# Fitting a minibinder to a YbaY family lipoprotein

This site on a YbaY family lipoprotein from Mesorhizobium posed a problem of mixed chemistry. Its loops offered hydrophobic side chains and backbone groups, while neighbouring strands carried both positive and negative charges. A 63-residue helical minibinder had to accommodate them all.

Target sequence: MSSPDINGSIDFVDGPPSRPVDISVRLEDTTMLDAPSIVMAETHYRLEPGSTQPVAFVLSVPDEAVEERRQYTLSARAGYLPAGADDASFGTVLSYPWRLGSKTPQRLRLHSFDRD

Starting binder: GYYLKRIKYIAKNPNSLERIDAVRALIEELKDSKVSPEEYQEIINEIKKKLPGVYEKLKEKIQ

Predicted starting complex, target first:
């Protein structure tokens, strides 16, 4: 059984970033809120100004670590280069639950946190 | 950092249910973050300061 892929898109709700950004997309096991969550998969995308929107993503999930009973959550953040997602100023705000076997494309909405 | 910026953003939302949902999502991400113990406490203190009602509702999960 191959690892399932999660397909989706990144939507910058305040408009596309005006400078290049590094986008990090993560899937975490968040079953236990009072215990550490575990990053199950993470990938990065570089978005240049003028690139086609929305940004498509594919996240490959480790097959043996995924269980139907567990709660998984998608999130994304983005930051201006060179620091990228390590110094993010865009991010998802709400939970994006994901369940094993879902083929529904996921639409992650990134908000700008530097806008006041 | 990132989490403090996000908390400031959440605090501007006038909808109380959305603020609760947003802080819950932040806590879920924070548990696997590579933040220092000092940064973790700073984040929690900022939630208490800017979102005290949300903090009270979620405090058992935050501790």
């Amino acid at each position: 059984m191959s690892s399932p892929d999660i397909n989706g898109s990144i939507d910058f709700v305040d408009g596309p970033p005006s400078r290049p950004v590094d986008i990090s997309v993560r899937l975490e096991d968040t079953t236990m809120l009072d215990a550490p969550s575990i990053v199950m998969a993470e990938t990065h995308y570089r978005l240049e100004p003028g690139s086609t929107q929305p940004v498509a993503f594919v996240l490959s999930v480790p097959d043996e670590a995924v269980e139907e009973r567990r709660q998984y959550t998608l999130s994304a953040r983005a930051g201006y280069l060179p620091a990228g997602a390590d110094d993010a100023s865009f991010g998802t705000v709400l939970s994006y639950p994901w369940r094993l076997g879902s083929k529904t494309p996921q639409r992650l909405r990134l908000h700008s946190f530097d806008r006041d | 950092g990132y989490y403090l910026k996000r908390i400031k953003y959440i605090a501007k939302n006038p909808n109380s249910l959305e603020r609760i949902d947003a802080v819950r999502a932040l806590i879920e991400e924070l548990k696997d973050s590579k933040v220092s113990p000092e940064e973790y406490q700073e984040i929690i203190n900022e939630i208490k300061k800017k979102l005290p009602g949300v903090y009270e509702k979620l405090k058992e999960k935050i501790q």

All structures and binding outcomes here came from computation, not measurement. Each mutant was built on the running best, initially the starting binder. Residues belong to the binder unless marked as the target's.

## 1. Arg6Ala, Lys12Arg, Arg24Gly

Arg6, in helix 1, hydrogen-bonded to the backbone of target Thr92 and lay against target Phe113. Lys12 grazed target Arg115 and Asp116; Arg24, in helix 2, had no steady partner.

After these changes, predicted affinity was far lower. No reliable pose emerged. Alanine probably could not replace arginine's reach, and glycine may have loosened helix 2.

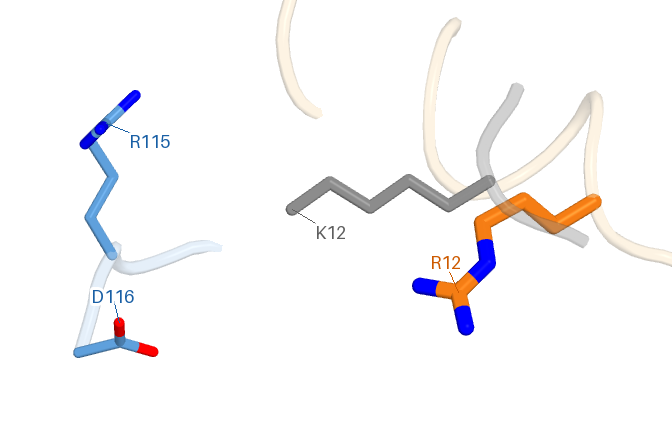
Lys12Arg near target Arg115 and Asp116, with the old side chain gray, the new one orange and target residues blue. Each close-up shows one of several predicted models, with close polar atoms joined by dashes; the text counts only contacts that most of the models share.

## 2. Glu18Lys, Glu28Phe, Glu29Lys

In helix 2, Glu18 brushed target Leu94. Glu28 touched target Thr30 and hydrogen-bonded to target Ser37 and Ser95, while Glu29 formed a salt bridge with target Arg77.

Predicted binding was severely impaired, and the binder could not be placed confidently. Lys29 may have turned attraction to target Arg77 into repulsion.

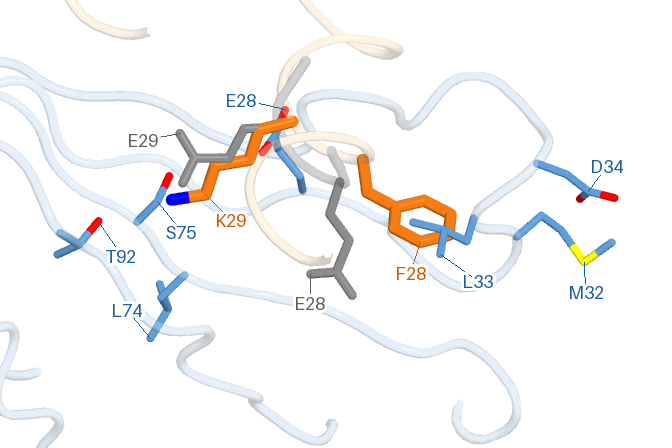
Glu28Phe and Glu29Lys laid onto the earlier pose, near target Glu28, Leu33 and Ser75.

## 3. Glu28Met, Glu29Gln, Lys31Arg, Asp32Asn

Glu28 and Glu29 held the contacts just described. Lys31 bonded to the backbone of target Leu33 and rested on target Ala35 and Pro36. Asp32 touched target Ser37, near the like charge of target Glu28.

In this mutant, the modelled interaction was strengthened, and it became the running best. Met28 nestled against target Thr30, Met32, Leu33 and Ser37. Gln29 traded the salt bridge for a hydrogen bond to target Glu28, Arg31 added contact with target Asp34, and Asn32 removed the like-charge pairing. Better hydrophobic packing and less repulsion probably helped together.

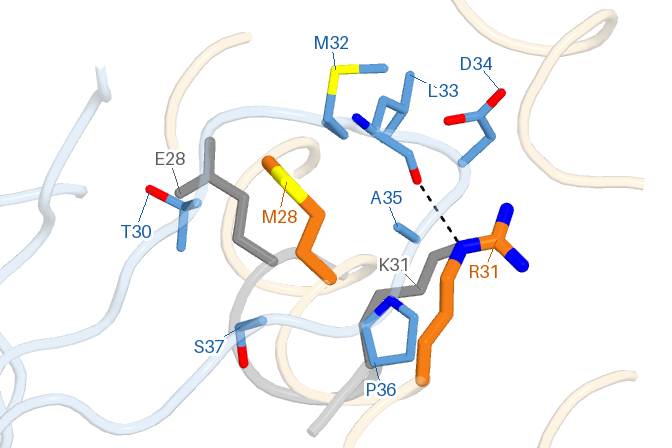
Glu28Met and Lys31Arg beside the target loop from Thr30 to Ser37.

## 4. Ser16Ala, Ile27Val, Lys34Gly

Ile27, in helix 2, leaned on target Leu33. Neither Ser16, in the same helix, nor Lys34, in the following loop, touched the target steadily.

With these changes, the binder was predicted to grip better, and all were carried forward. Val27 kept the contact, Arg24 also reached target Leu33, and Lys5 bonded to the backbone of target Phe113. Ala16 and Gly34 stayed clear of the target, so any benefit from them probably came through the binder's fold.

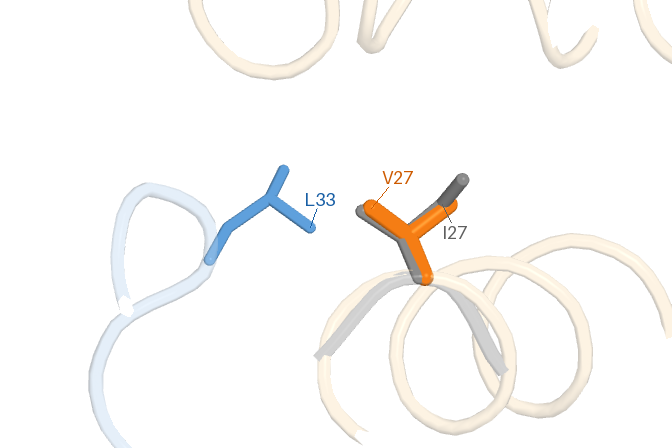
Ile27Val beside target Leu33.

## 5. Ala16Ser, Met28Glu, Arg31Lys, Asn32Asp

These changes restored starting residues. Ala16 had no partner, while Met28, Arg31 and Asn32 lined the target loop from Thr30 to Ser37.

The mutant was a much weaker predicted binder than the running best. Glu28 bonded to target Ser95 but lost methionine's packing, Lys31 touched only target Leu33, and Asp32 again sat near target Glu28. This supported the earlier inference about packing and charge, without isolating either.

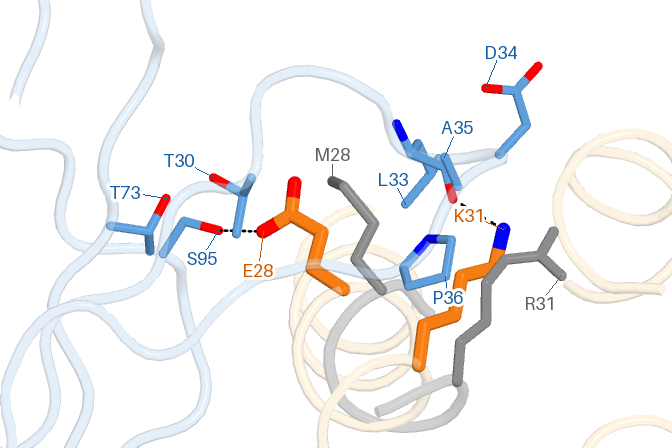
Met28Glu and Arg31Lys near target Thr30, Leu33, Pro36 and Ser95.

## 6. Asn13Ile, Ala25Gln, Gln29His

Asn13, in the first loop, skimmed target Leu94. In helix 2, Ala25 grazed target Thr73 and Ser95, and Gln29 bonded to and lay against target Glu28.

The computed effect on target engagement was a large reduction. His29 kept the bond without the packing, Gln25 met target Ser95, and Ile13 only brushed target Val93, from which Ile10 parted. The bulkier residues may have shifted the helices.

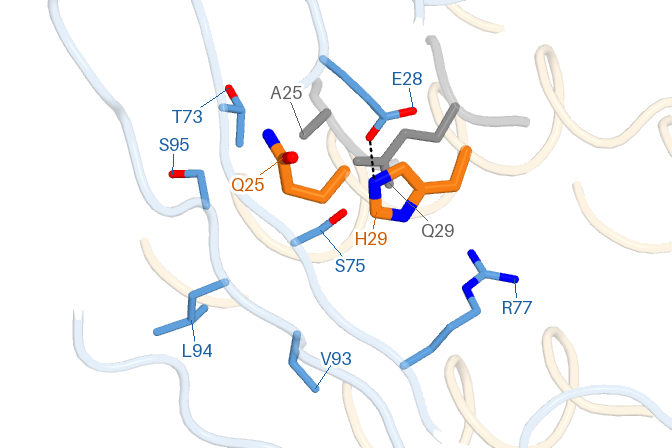
Gln29His and Ala25Gln near target Glu28, Thr73 and Ser95.

## 7. Tyr9His, Ile10Val, Ala22Tyr, Asn32Trp

In helix 1, Tyr9 covered target Val93, His111 and Phe113 and bonded to the backbone of target Ser112; Ile10 touched target Val93. Ala22 lay near target Leu94, and Asn32 against target Pro36 and Ser37.

Afterwards, expected affinity was far lower. No dependable pose was found. Helix 1 had lost hydrophobic surface, and large rings at 22 and 32 may not have fitted.

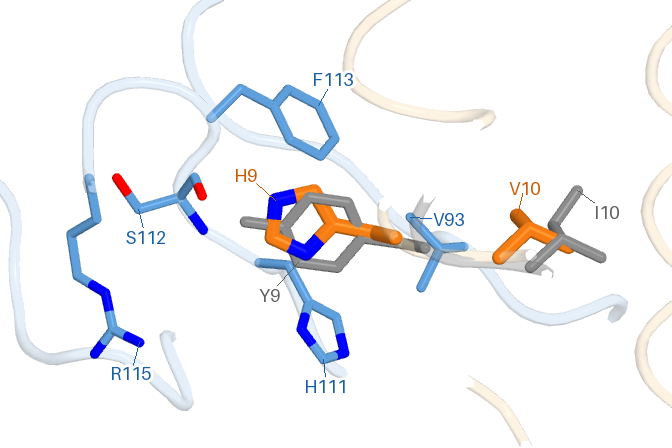
Tyr9His and Ile10Val near target Val93, His111 and Phe113.

## 8. Lys8Asn, Arg31Trp, Asn32Ser, Leu58Phe

Lys8 formed a salt bridge with target Asp116. Arg31 and Asn32 followed the target loop from Leu33 to Ser37, and Leu58, in helix 4, touched target Leu33.

Modelled binding was badly impaired. Asn8 lost its partner, Trp31 no longer reached target Asp34, and Ser32 left the loop to bond with target Glu28. Phe58 still met target Leu33. Several small losses may have added up.

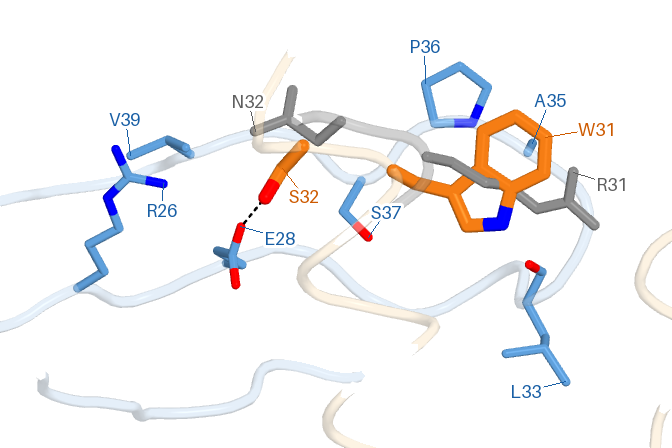
Arg31Trp and Asn32Ser near target Glu28, Leu33, Pro36 and Ser37.

## 9. Tyr2Glu, Lys8Tyr, Glu18Val, Gln29Ser

Tyr2, in helix 1, rested on target Arg77, Ala88 and Phe113. Lys8 paired with target Asp116, Glu18 grazed target Leu94, and Gln29 bonded to target Glu28.

In this mutant, the predicted interaction was greatly weakened. Glu2 gained a salt bridge with target Arg77, and Val18 settled on target Leu94. These gains apparently did not repay the loss of tyrosine's ring and the polar bonds at 8 and 29.

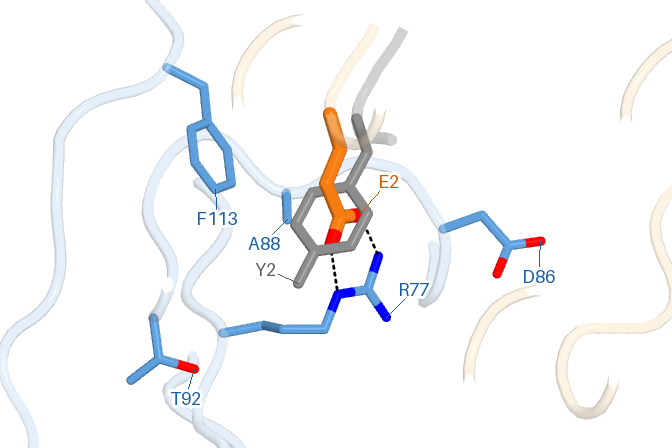
Tyr2Glu near target Arg77, Ala88 and Phe113.

## 10. Arg6Lys, Tyr9Leu, Asn13Glu, Asp21Asn

Arg6 now touched only target Phe113, and Tyr9 spanned target Val93 and His111 to Phe113. Asn13 and Asp21 lightly met target Leu94 and Ser95, respectively.

With these changes, the modelled grip was better, making this the running best. Lys6 bonded to the backbone of target Thr92 and joined Leu9 against target Val93 and Phe113. Glu13 lay on target Leu94, Asn21 remained marginal, and Lys5 paired with target Asp114. Leucine lost tyrosine's hydrogen bond, suggesting that hydrophobic fit mattered more at position 9.

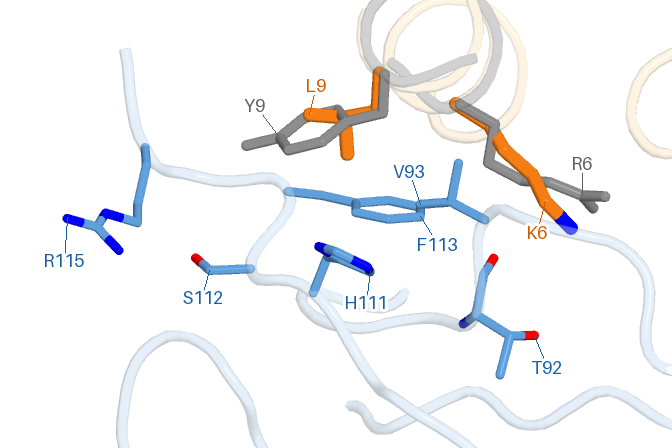
Tyr9Leu and Arg6Lys near target Thr92, Val93 and Phe113.

## 11. Tyr3Leu, Arg24Gln, Gln29Glu, Arg31Met

Tyr3 brushed target Arg77, and Gln29 bonded to target Glu28. Arg24 and Arg31 bonded to the backbone at target Thr31 and Leu33, respectively.

This mutant was computed to bind far more weakly than the running best. Leu3 made no steady contact, and Glu29 swapped its partner for a salt bridge with target Arg77. Gln24 and Met31 still touched the loop but lost the backbone bonds, which had probably helped anchor it.

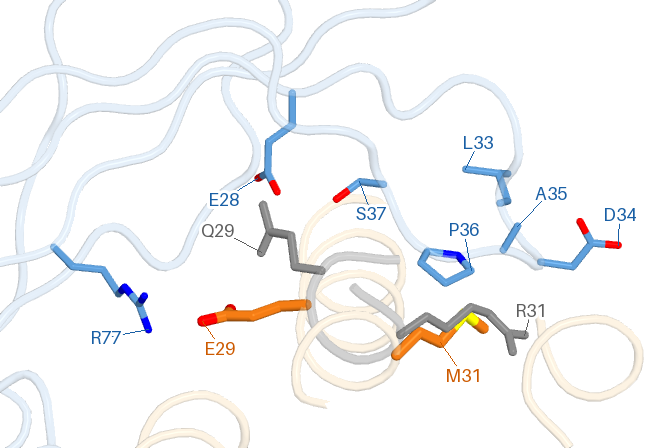
Arg31Met and Gln29Glu near target Glu28, Leu33, Pro36 and Arg77.

## 12. Tyr2Leu, Ile10Tyr, Glu13Met, Leu58Tyr

Tyr2 sat among target Arg77, Asp87, Ala88 and Phe113. Ile10, Glu13 and Leu58 touched target Val93, Leu94 and Leu33, respectively.

Predicted engagement dropped sharply, leaving no trustworthy pose. Leucine may have covered less than the ring at position 2, while the new tyrosines may have crowded the interface or the binder's core.

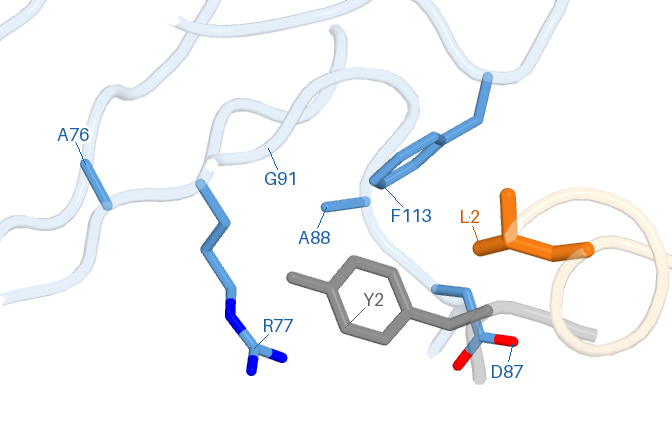
Tyr2Leu near target Arg77, Asp87, Ala88 and Phe113.

## 13. Glu13Asp, Glu18Gln, Ala25Pro, Lys61Asn

Glu13 rested on target Leu94, which Glu18 grazed, and Ala25 skimmed target Thr73 and Ser95. Lys61, in helix 4, touched target Leu33 and formed a salt bridge with target Asp34.

After these changes, computed affinity was lower. Asn61 lost the salt bridge, and the shorter Asp13, like Gln18, only brushed target Leu94. Pro25 gained contact with target Thr30 and Thr73 but may have strained its helix.

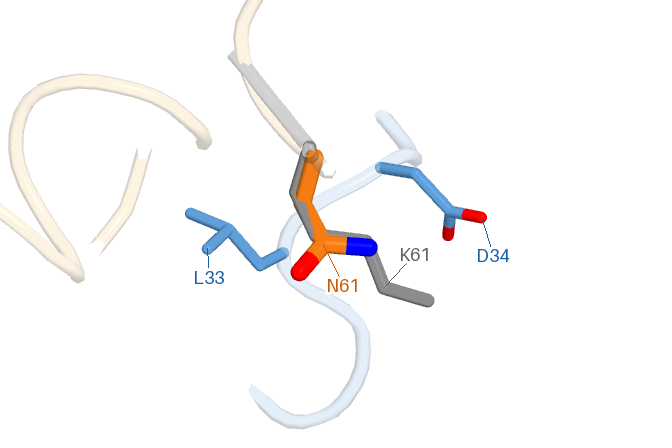
Lys61Asn beside target Leu33 and Asp34.

## 14. Lys5Thr, Ser33Asp, Asn45Asp

Lys5 lay against target Phe113 and paired with target Asp114. Ser33, ending helix 2, and Asn45, in helix 3, had no steady partners.

Predicted binding was heavily impaired. Thr5 kept the packing but lost the salt bridge, Asp33 formed salt bridges with target Arg26 and Arg77, and Asp45 made no steady contact. The contacts did not explain so large a loss.

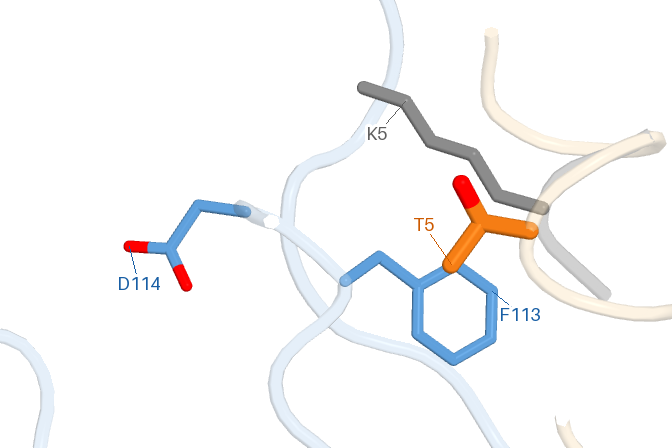
Lys5Thr beside target Phe113 and Asp114.

## 15. Tyr2Glu, Lys6Tyr, Ala22Leu, Gln29Lys

Tyr2 and Lys6 both touched target Phe113, and Lys6 bonded to the backbone of target Thr92. Ala22 met target Leu94, and Gln29 bonded to target Glu28.

The modelled interaction was much weakened, with no convincing pose. Losing the ring at 2 and the lysine at 6 may have unseated helix 1, and Lys29 again risked repelling target Arg77.

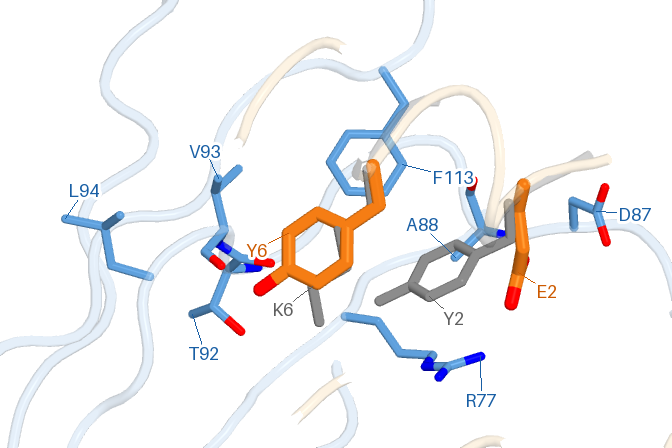
Tyr2Glu and Lys6Tyr laid onto the earlier pose, near target Arg77, Thr92 and Phe113.

## 16. Arg24Glu, Val27Ser, Gln29Glu, Arg31His

Arg24, Val27 and Arg31 gathered around target Leu33, with both arginines bonding to that loop's backbone. Gln29 bonded to target Glu28.

With these changes, the predicted grip was far worse, and the pose was uncertain. Helix 2 had probably lost both backbone anchors and hydrophobic cover for target Leu33.

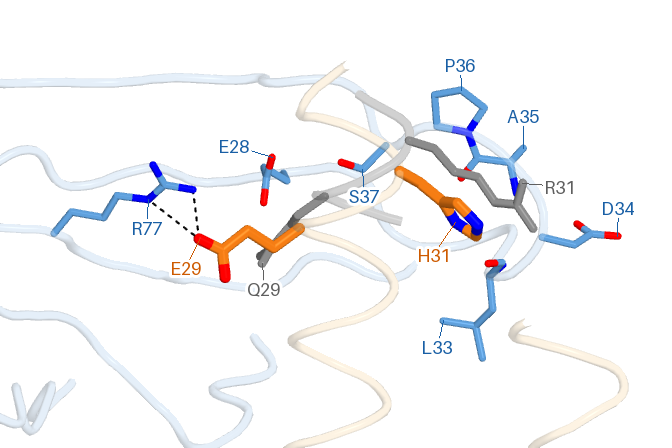
Arg31His and Gln29Glu near target Glu28, Leu33, Asp34 and Arg77.

## 17. Lys5Thr, Ala25His, Ser33Asp

Lys5 engaged target Phe113 and Asp114, Ala25 grazed target Thr73 and Ser95, and Ser33 had no partner.

The mutant was a weaker predicted binder than the running best. His25 bonded to target Glu28 and Asp33 paired with target Arg77, but Thr5 lost the salt bridge and Leu58 left target Leu33. The drop was milder than in mutant 14, perhaps because His25 compensated or because Asn45 was retained.

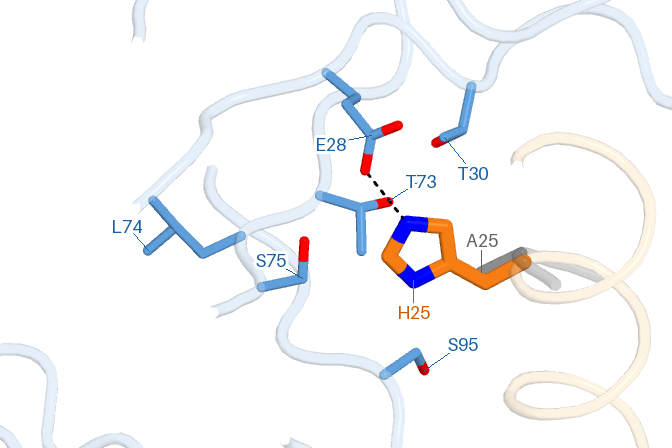
Ala25His near target Glu28, Thr73 and Ser95.

## 18. Lys5Leu, Lys6His, Gln29Leu, Asn32Leu

Lys5 paired with target Asp114, Lys6 bonded to the backbone of target Thr92, Gln29 bonded to target Glu28, and Asn32 touched target Ser37.

Computed engagement was greatly reduced, and no pose was secure. The leucines offered no side-chain hydrogen bonds, which probably suited these polar neighbours poorly.

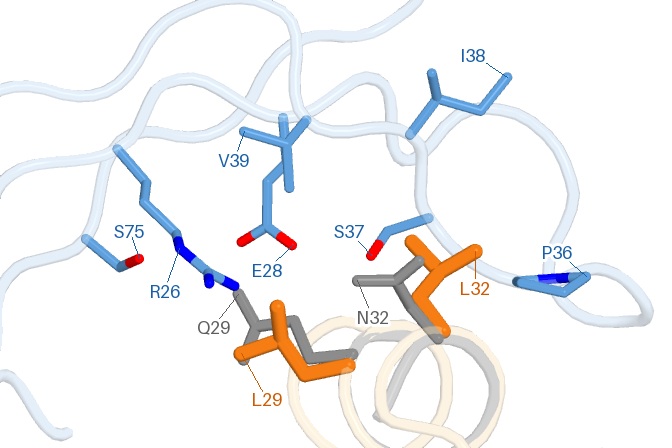
Asn32Leu and Gln29Leu laid onto the earlier pose, near target Arg26, Glu28 and Ser37.

## What this target wanted

The best design overall was mutant 10, which also carried the changes of mutants 3 and 4. It was predicted to bind far better than the starting binder, with a confidently modelled interface.

Final binder: GYYLKKIKLIAKEPNALERINAVRALVMQLRNSGVSPEEYQEIINEIKKKLPGVYEKLKEKIQ

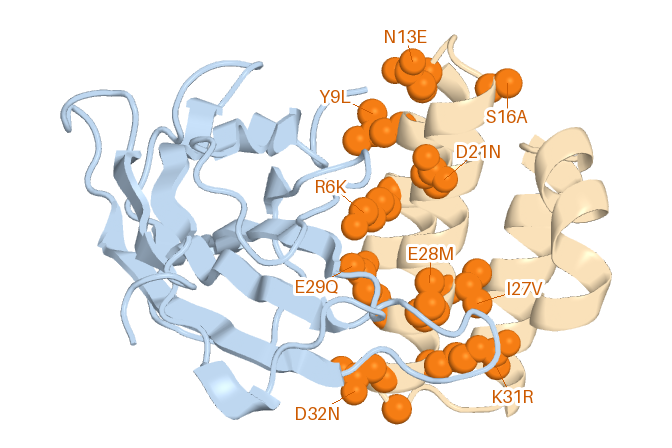
The final complex, with the target pale blue, the binder pale orange and side chains that differ from the start as orange spheres.

Because changes always came in groups, these preferences remained inferences. Around target Val93, Leu94 and Phe113, the predictions favored an aromatic Tyr2, aliphatic Leu9 and Ile10, a small Ala22, and Glu13 with enough length to reach. Lys5 and Lys6 combined packing with bonds to target Asp114 and the backbone of target Thr92.

Along the target's Thr30 to Ser37 loop, they favored a flexible, hydrophobic Met28, with Val27, Leu58 and Ile62 around target Leu33. Arg24 and Arg31 supplied backbone hydrogen bonds, and Lys61 paired with target Asp34. Near target Glu28, the neutral amides Gln29 and Asn32 were preferred.

The predictions disfavored mutants that put acids back at 28, 29 or 32, brought bulky rings to 10, 22, 32 or 58, or removed the long basic side chains that bonded to the target's loops. New salt bridges to target Arg77 never outweighed the accompanying losses.